# Fitting a helical minibinder to a Trichoderma ABM domain protein

Our target was an ABM domain-containing protein from the fungus Trichoderma, possibly just one domain of the full chain.

Target sequence: MSTSEAIHQCVFIYPKPDKLDQVRQIFKQLADAAQADEPGSLVWAVHERDISAGEPMIVVWEIYENAAARLAHRQNPVHVKLVRVLTEDGLFARPVEIMPLNHLAGSLGPGLKKV

Starting binder, 65 residues long: GLSLKELISKALDKVIEKSRENPEKEDEYYSAFYQMAVEANKEKERDPSGKGAKRIVREFIESLQ

The predicted pose of the binder on its target:
């Protein structure tokens, strides 16, 4: 993969049901840090599965401008700290899944690209 | 000896180090780390002494050397 190519991925998180609120807050903090500190994190959007649809699941849709930007995200001290908390406290029912994606088609709507 | 939390933290430090050295394997290292962390925490629930959980984390760290 070229270091100049955008990186598209989804990350799937499976919080334990009794830890869901704690995991929610941690992922909000991760999203805030990406927005504040990571200009190369072009999309870092946290979604959660509808509670009626099954086990708790959080999906992060991520687009990095290149491989260096994704590395900078993973090395952000806030990210390192919060990954430690997520793993040390046993908050997940199943391992995190990292799903690489290739952009096929589509664009962001006007409401996501405000001036 | 190190606590389970300290060992998991050390494992994450090692993953970060290996990812810097081998960026093409970054996803492999992080996926393995997350898998190890769930296994270790399940083992801690089974055996609260933490002996088995710590062994799982130490073996993961050694596998990255």
């Amino acid at each position: 993969m070229s270091t100049s190519e955008a990186i598209h991925q989804c990350v799937f998180i499976y919080p334990k049901p009794d830890k869901l609120d704690q995991v929610r807050q941690i992922f909000k903090q991760l999203a805030d840090a990406a927005q504040a500190d990571e200009p190369g994190s072009l999309v870092w959007a946290v979604h959660e599965r509808d509670i009626s649809a099954g086990e708790p699941m959080i999906v992060v849709w991520e687009i990095y401008e290149n491989a260096a930007a994704r590395l900078a995200h993973r090395q952000n001290p806030v990210h390192v700290k919060l990954v430690r908390v997520l793993t040390e406290d046993g908050l997940f029912a199943r391992p995190v899944e990292i799903m690489p994606l290739n952009h096929l088609a589509g664009s962001l709507g006007p409401g996501l690209k405000k001036v | 000896g190190l606590s389970l939390k300290e060992l998991i933290s050390k494992a994450l430090d090692k993953v970060i180090e290996k990812s810097r050295e081998n960026p093409e394997k970054e996803d492999e290292y992080y996926s393995a780390f997350y898998q190890m962390a769930v296994e270790a925490n399940k083992e801690k629930e089974r055996d609260p002494s933490g002996k088995g959980a710590k062994r799982i984390v130490r073996e993961f760290i050694e596998s990255l050397q």

The site ran along a helical stretch of the target, from the positively charged R70 and R74, past the nonpolar V80 and V83, to R84, T87 and E88. Beside it lay loop residues, including F92, P95, V96 and K16. The binder met this surface with its first two helices.

Every structure and ranking here was a computed prediction, and no affinity was measured. In each round, a script made one or more swaps in the parent sequence, meaning the best design up to that point.

## The arginine pair and the target's loop

We began with E26S in the binder's second helix, where the glutamate formed salt bridges with target R70 and R74 and also rested against R74. The design ranked better and became the parent sequence. Serine gave up the salt bridges for a hydrogen bond to R74, while binder V38 picked up target R94. A compact polar group may have fitted here more easily, especially with binder D27 already pairing with both arginines.

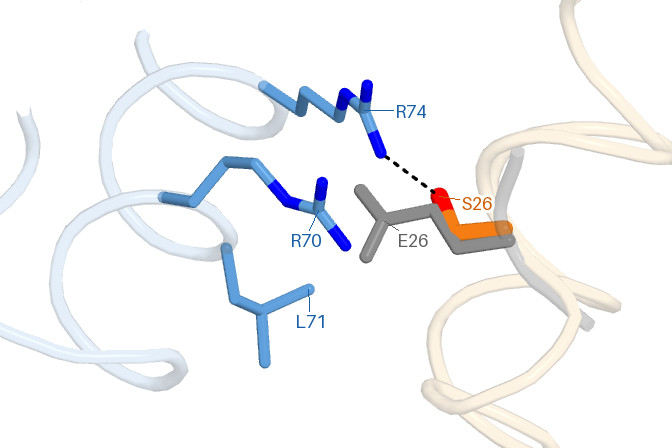
E26S, with the old side chain in gray, the new one in orange, and target R70, L71 and R74 in blue. Here and below, any dashes link polar atoms that lie close in one sampled model; the discussion ignores those that don't recur across predictions.

Next came P23A, at a binder loop proline that only grazed target R70. The ranking hardly moved, so proline stayed. Alanine was just as peripheral; elsewhere, binder D27 reached target I98 and binder V38 left target R94. The loop apparently had little need of proline's rigidity.

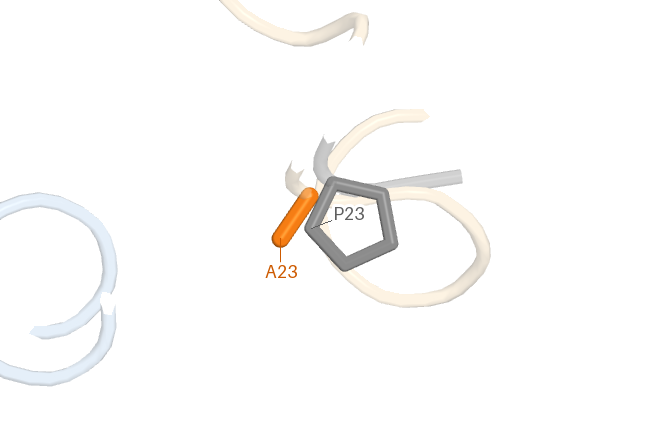
P23A, with no target residue near enough to be drawn.

V38A shortened a second-helix valine that lay against target R94 and P95. This version ranked worse and was dropped. Alanine reached only P95, and other contacts shifted, with binder Y34 trading target F92 for I98. Valine's extra bulk probably helped seat the helix against the target's loop.

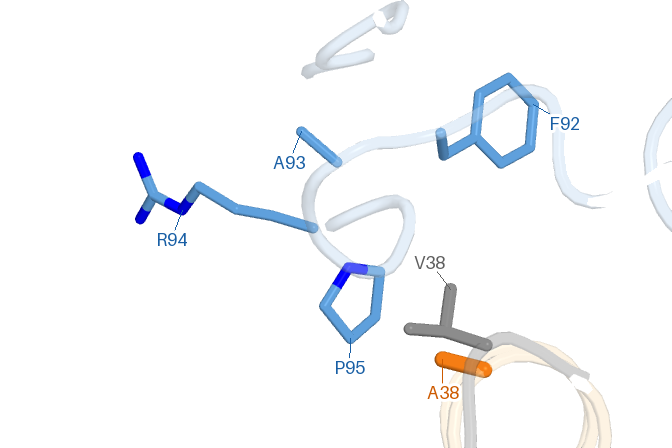
V38A beside target F92, A93, R94 and P95.

## Around target T87

The following round combined two swaps, I8L/A37S. In the binder's first helix, I8 touched target T87 and E88, and in the second, A37 touched T87. Together the swaps ranked better, and both entered the parent sequence. Leucine retained only E88, serine stayed against T87, and binder D27 gained target I98. Leucine generally suits a helix better than isoleucine, and serine offered a hydroxyl near a polar residue, but this round could not separate their contributions.

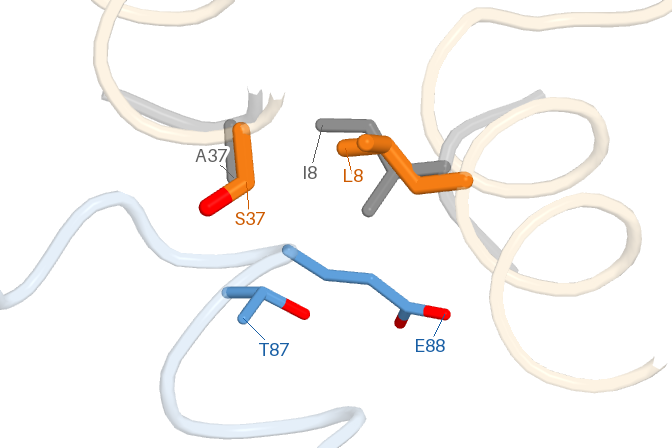
I8L/A37S with target T87 and E88.

Then F33K replaced a second-helix phenylalanine that leaned on target T87. Lysine ranked better and was carried forward. It still lay along T87 and now hydrogen-bonded to it, while binder S9 gained hydrogen bonds with target R84 and E88. Binder K5 lost its salt bridge to target D89, and binder Y34 left target V83 and T87. A long chain with a polar tip plausibly suited threonine, which presents both a methyl group and a hydroxyl.

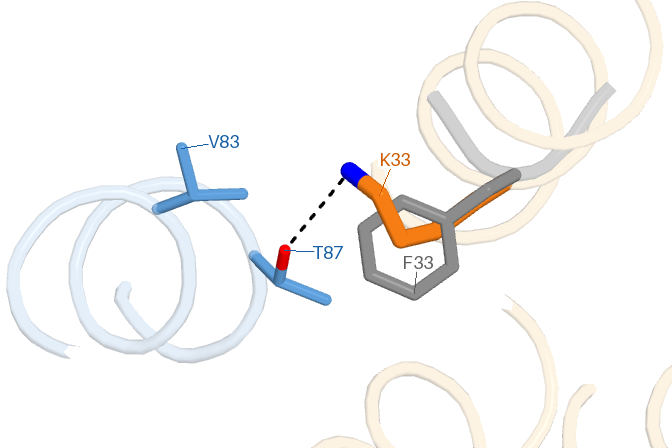
F33K near target V83 and T87.

## Along the target's helical face

R20L changed a first-helix arginine that scarcely reached target Q75. The result ranked about level with the parent sequence and was not kept. Leucine settled against target L71 and Q75, while binder S9 lost its hydrogen bond to target E88. Added contact at this edge seemed to bring no net benefit.

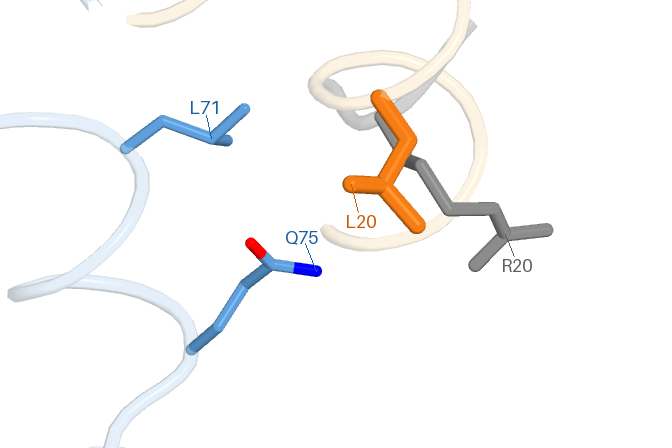
R20L next to target L71 and Q75.

Binder Y30, in the second helix, rested on target R74, and Y30W enlarged its ring. That swap ranked far worse. Tryptophan kept R74 and added target H79, but several contacts farther along disappeared: binder S9 with target E88, binder Y34 with target F92, and the hydrogen bond from binder S37 to the target's T87 backbone. The larger ring may have nudged the whole binder out of position. Tyrosine remained.

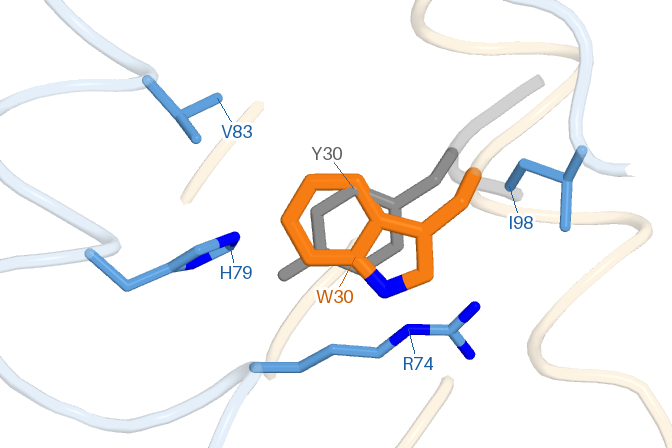
Y30W among target R74, H79, V83 and I98.

I16L/K33F altered the first-helix isoleucine touching target V80 and the lysine hydrogen-bonded to target T87. The pair ranked worse, and neither swap was retained. Leucine still met V80, whereas phenylalanine touched T87 without a hydrogen bond, and binder S9 lost the bonds it had gained with lysine. Given the earlier F33K result, the reversal was the likelier cause, although I16L was never tested alone.

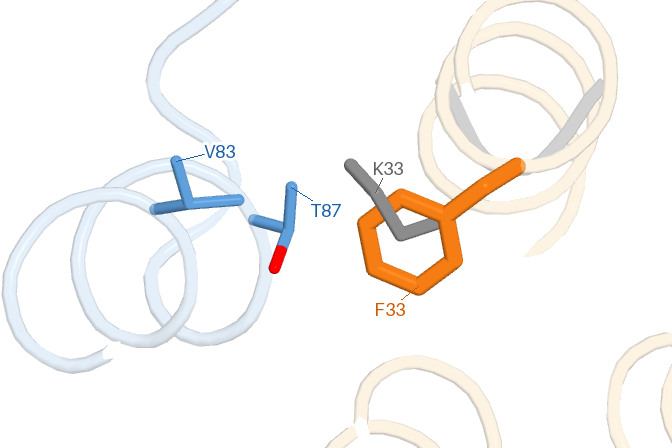
The K33F swap with target V83 and T87.

## The nonpolar patch and the nearby helix

With Y34Q, we came to a second-helix tyrosine nestled against target F92 and V96. Glutamine ranked far worse and was discarded. It held on to V96 but lost F92, suggesting that a flexible amide could not replace a broad aromatic ring on this nonpolar patch.

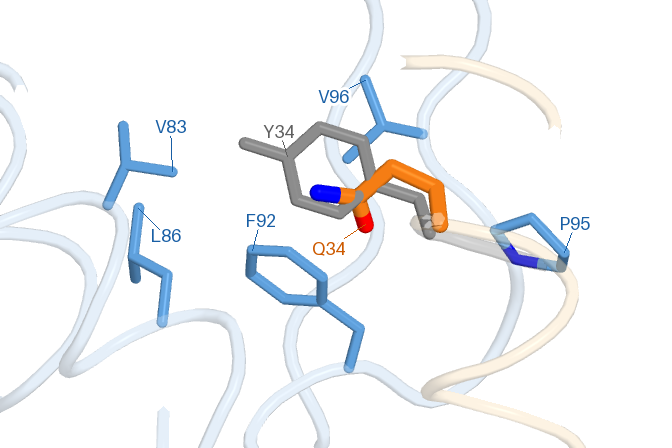
Y34Q amid target V83, L86, F92, P95 and V96.

L8I restored the starting residue where the binder's leucine now touched target T87 and E88. The design ranked far worse, so leucine stayed. Isoleucine touched the same pair, though binder S9 lost its hydrogen bond to E88, and the contacts hardly explained so large a drop. Branching close to the backbone may have disturbed the helix or its seating. This round did show that leucine mattered in this parent sequence, while leaving the contribution of binder S37 unresolved.

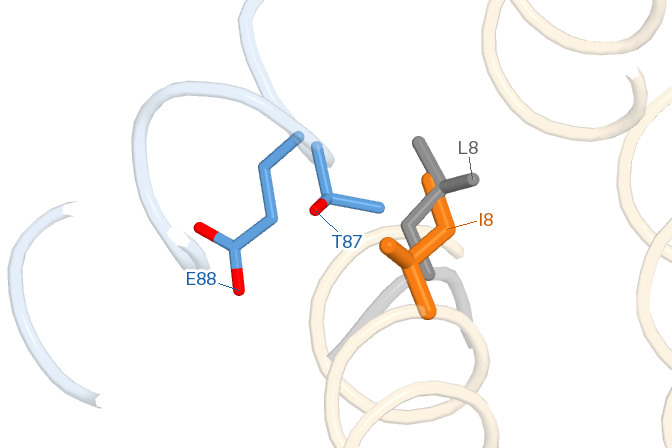
L8I alongside target T87 and E88.

## Target R74 and the middle of the site

S26G removed the binder side chain that hydrogen-bonded to target R74. It ranked worse and was set aside. Glycine made only glancing contact with R74, and its flexibility probably also made the second helix less stable.

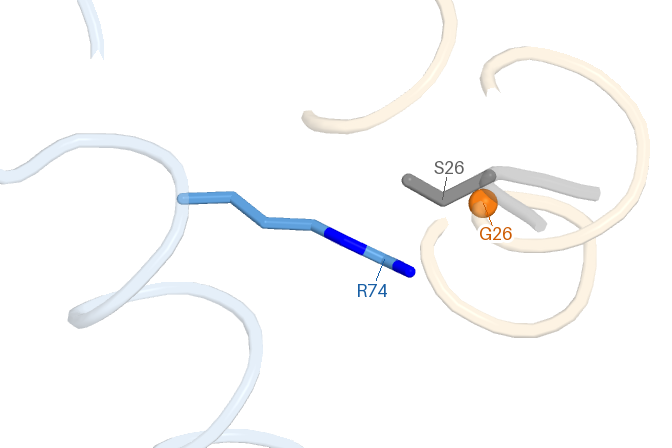
S26G facing target R74.

In the first helix, L12A trimmed a leucine lying across target V83 and R84. Alanine ranked worse, leaving the parent sequence unchanged. It touched target R84 and T87 but missed V83, and binder S9 lost its hydrogen bonds to R84. Binder Y30 gained contact with target H79 and V83, which apparently did not make up for leucine's missing bulk.

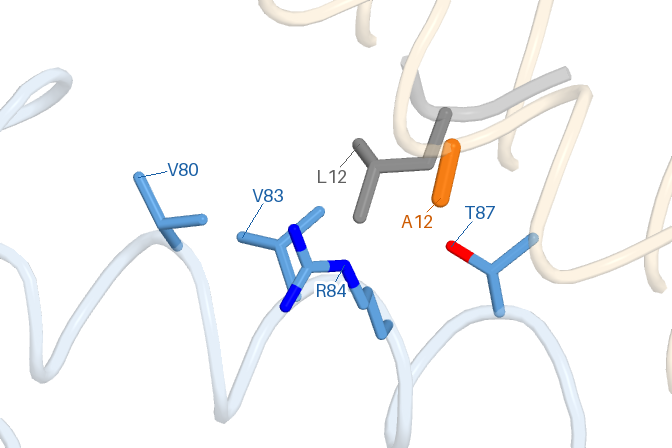
L12A with target V80, V83, R84 and T87.

## The rim and the binder's third helix

R20L/V57A paired a swap at the arginine that skimmed target Q75 with one at a third-helix valine that had no consistent target contact. The combination ranked far worse and was rejected. Leucine again met target L71 and Q75, alanine stayed off the interface, and target T87 lost its contact with binder L8 and its backbone hydrogen bond with binder S37, though it regained binder Y34. Since R20L alone had been neutral, suspicion fell on V57A, by itself or in combination. The valine may have supported the binder's own fold.

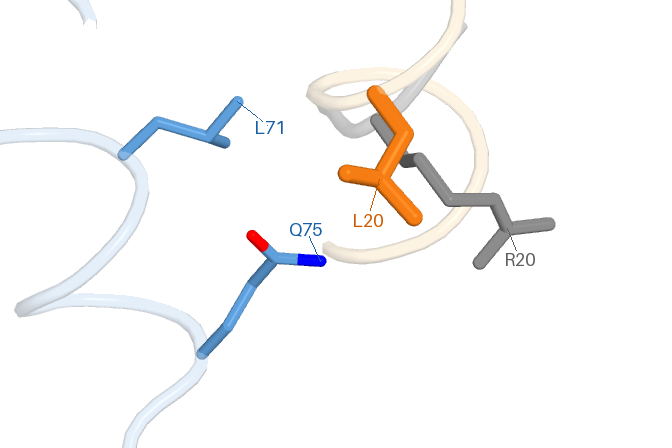
The R20L swap beside target L71 and Q75.

E45Q neutralized a second-helix glutamate that formed a salt bridge with target K16. The two designs ranked about the same, and glutamate was retained. Glutamine only brushed K16, so that charge pair seemed to contribute little, as is common for salt bridges exposed to water.

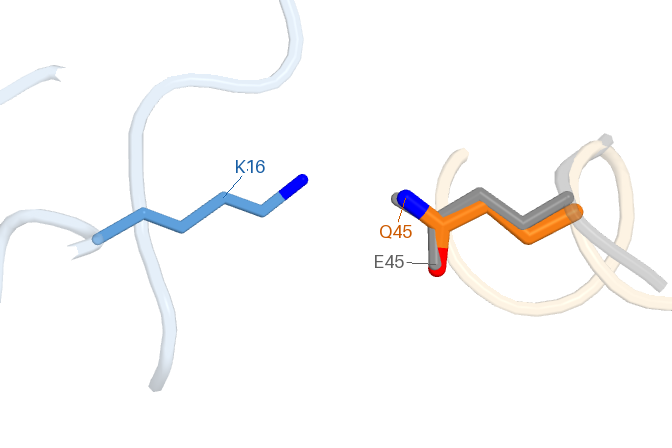
E45Q near target K16.

## The target's helix from E88 to R74

K5V put valine in place of a first-helix lysine that lay against target E88. This design ranked far worse and went no further. Valine still touched E88, but binder S9 lost its hydrogen bond there, and target T87 lost both its packing with binder K33 and its backbone hydrogen bond with binder S37. Lysine's charge probably complemented the target's acidic E88 and D89 even without a salt bridge, and valine is also a poorer helix former.

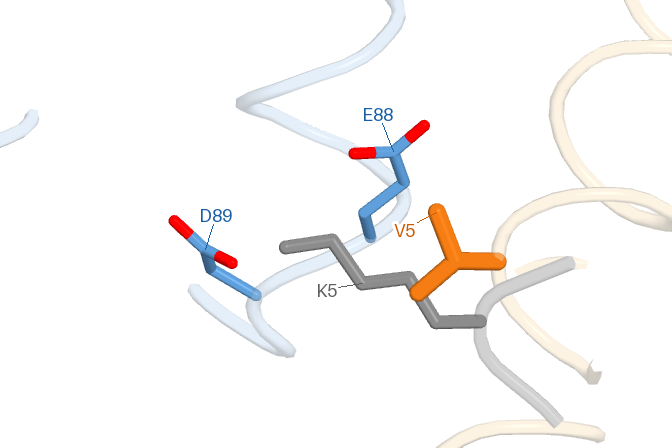
K5V by target E88 and D89.

I16F introduced a ring where the binder's isoleucine touched target V80. It ranked essentially even with the parent sequence, which kept isoleucine. Phenylalanine also met V80, while binder Y30 gained a hydrogen bond to target H79 and binder L8 lost target T87. The position appeared to have room for more bulk without rewarding it.

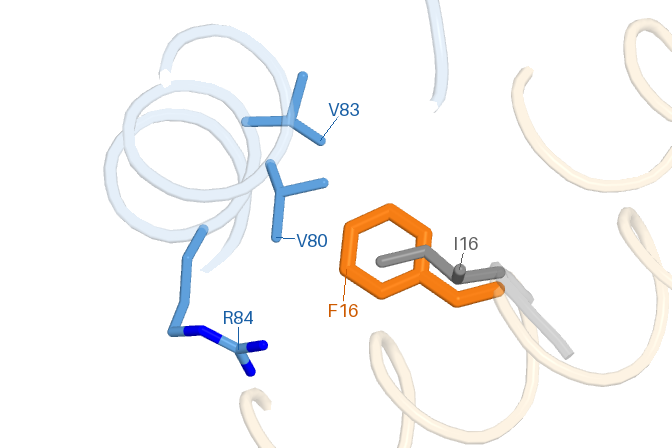
I16F with target V80, V83 and R84.

S26N exchanged the binder serine hydrogen-bonded to target R74 for a larger polar residue. Asparagine ranked worse, and serine stayed. The hydrogen bond survived, and the side chain also pressed against R74, as the original glutamate had. Taken with glutamate and glycine, this suggested that the position favored hydrogen bonding with as little bulk as possible.

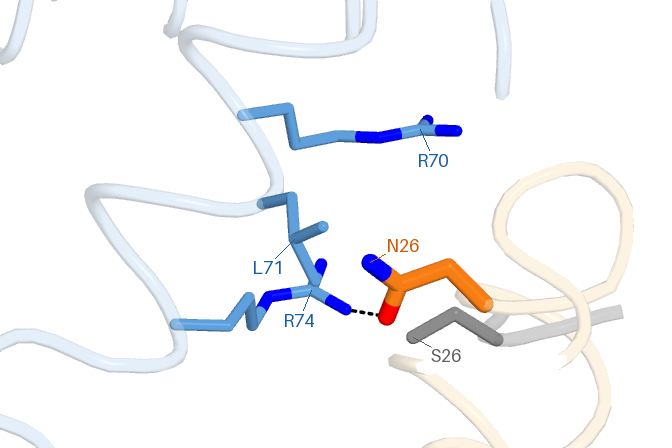
S26N beside target R70, L71 and R74.

## What this surface favored

The best design overall was the parent sequence established in round five, carrying I8L/E26S/F33K/A37S. It ranked far better than the starting binder, and its interface was predicted with confidence.

Final sequence: GLSLKELLSKALDKVIEKSRENPEKSDEYYSAKYQMSVEANKEKERDPSGKGAKRIVREFIESLQ

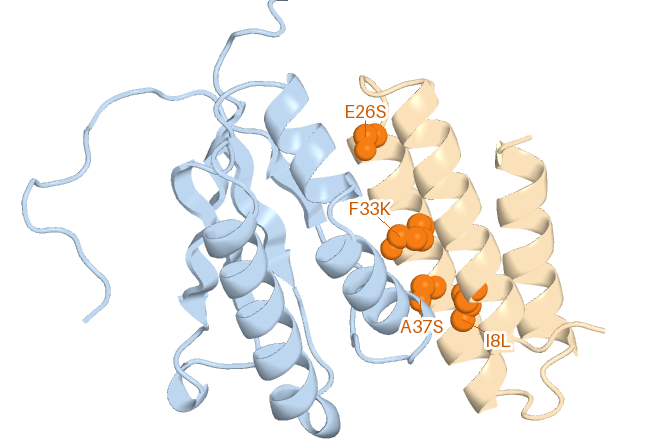
The whole final complex, with the target in pale blue, the binder in pale orange, and side chains that differ from the start as orange spheres.

The predictions favored well-fitted nonpolar contacts: binder L8 against target T87 and E88, binder L12 across target V83 and R84, binder Y34 on target F92 and V96, and binder V38 on target P95. Beside target R74, they preferred a small hydrogen-bonding serine at binder position 26 and tyrosine over tryptophan at 30. They also favored lysine at binder position 33, bonding to target T87, and at 5, near the target's acidic residues. Binder S37 bonded to the target's T87 backbone, though its separate value was never established.

Binder positions 16, 20, 23 and 45 tolerated the single swaps tried without gaining from them. What the predictions argued against was shrinking binder residues 12, 34 or 38, enlarging 30, branching near the backbone at 5 or 8, and using glycine or a bulkier residue at 26. They also suggested caution in trimming binder V57, even though it lay outside the interface.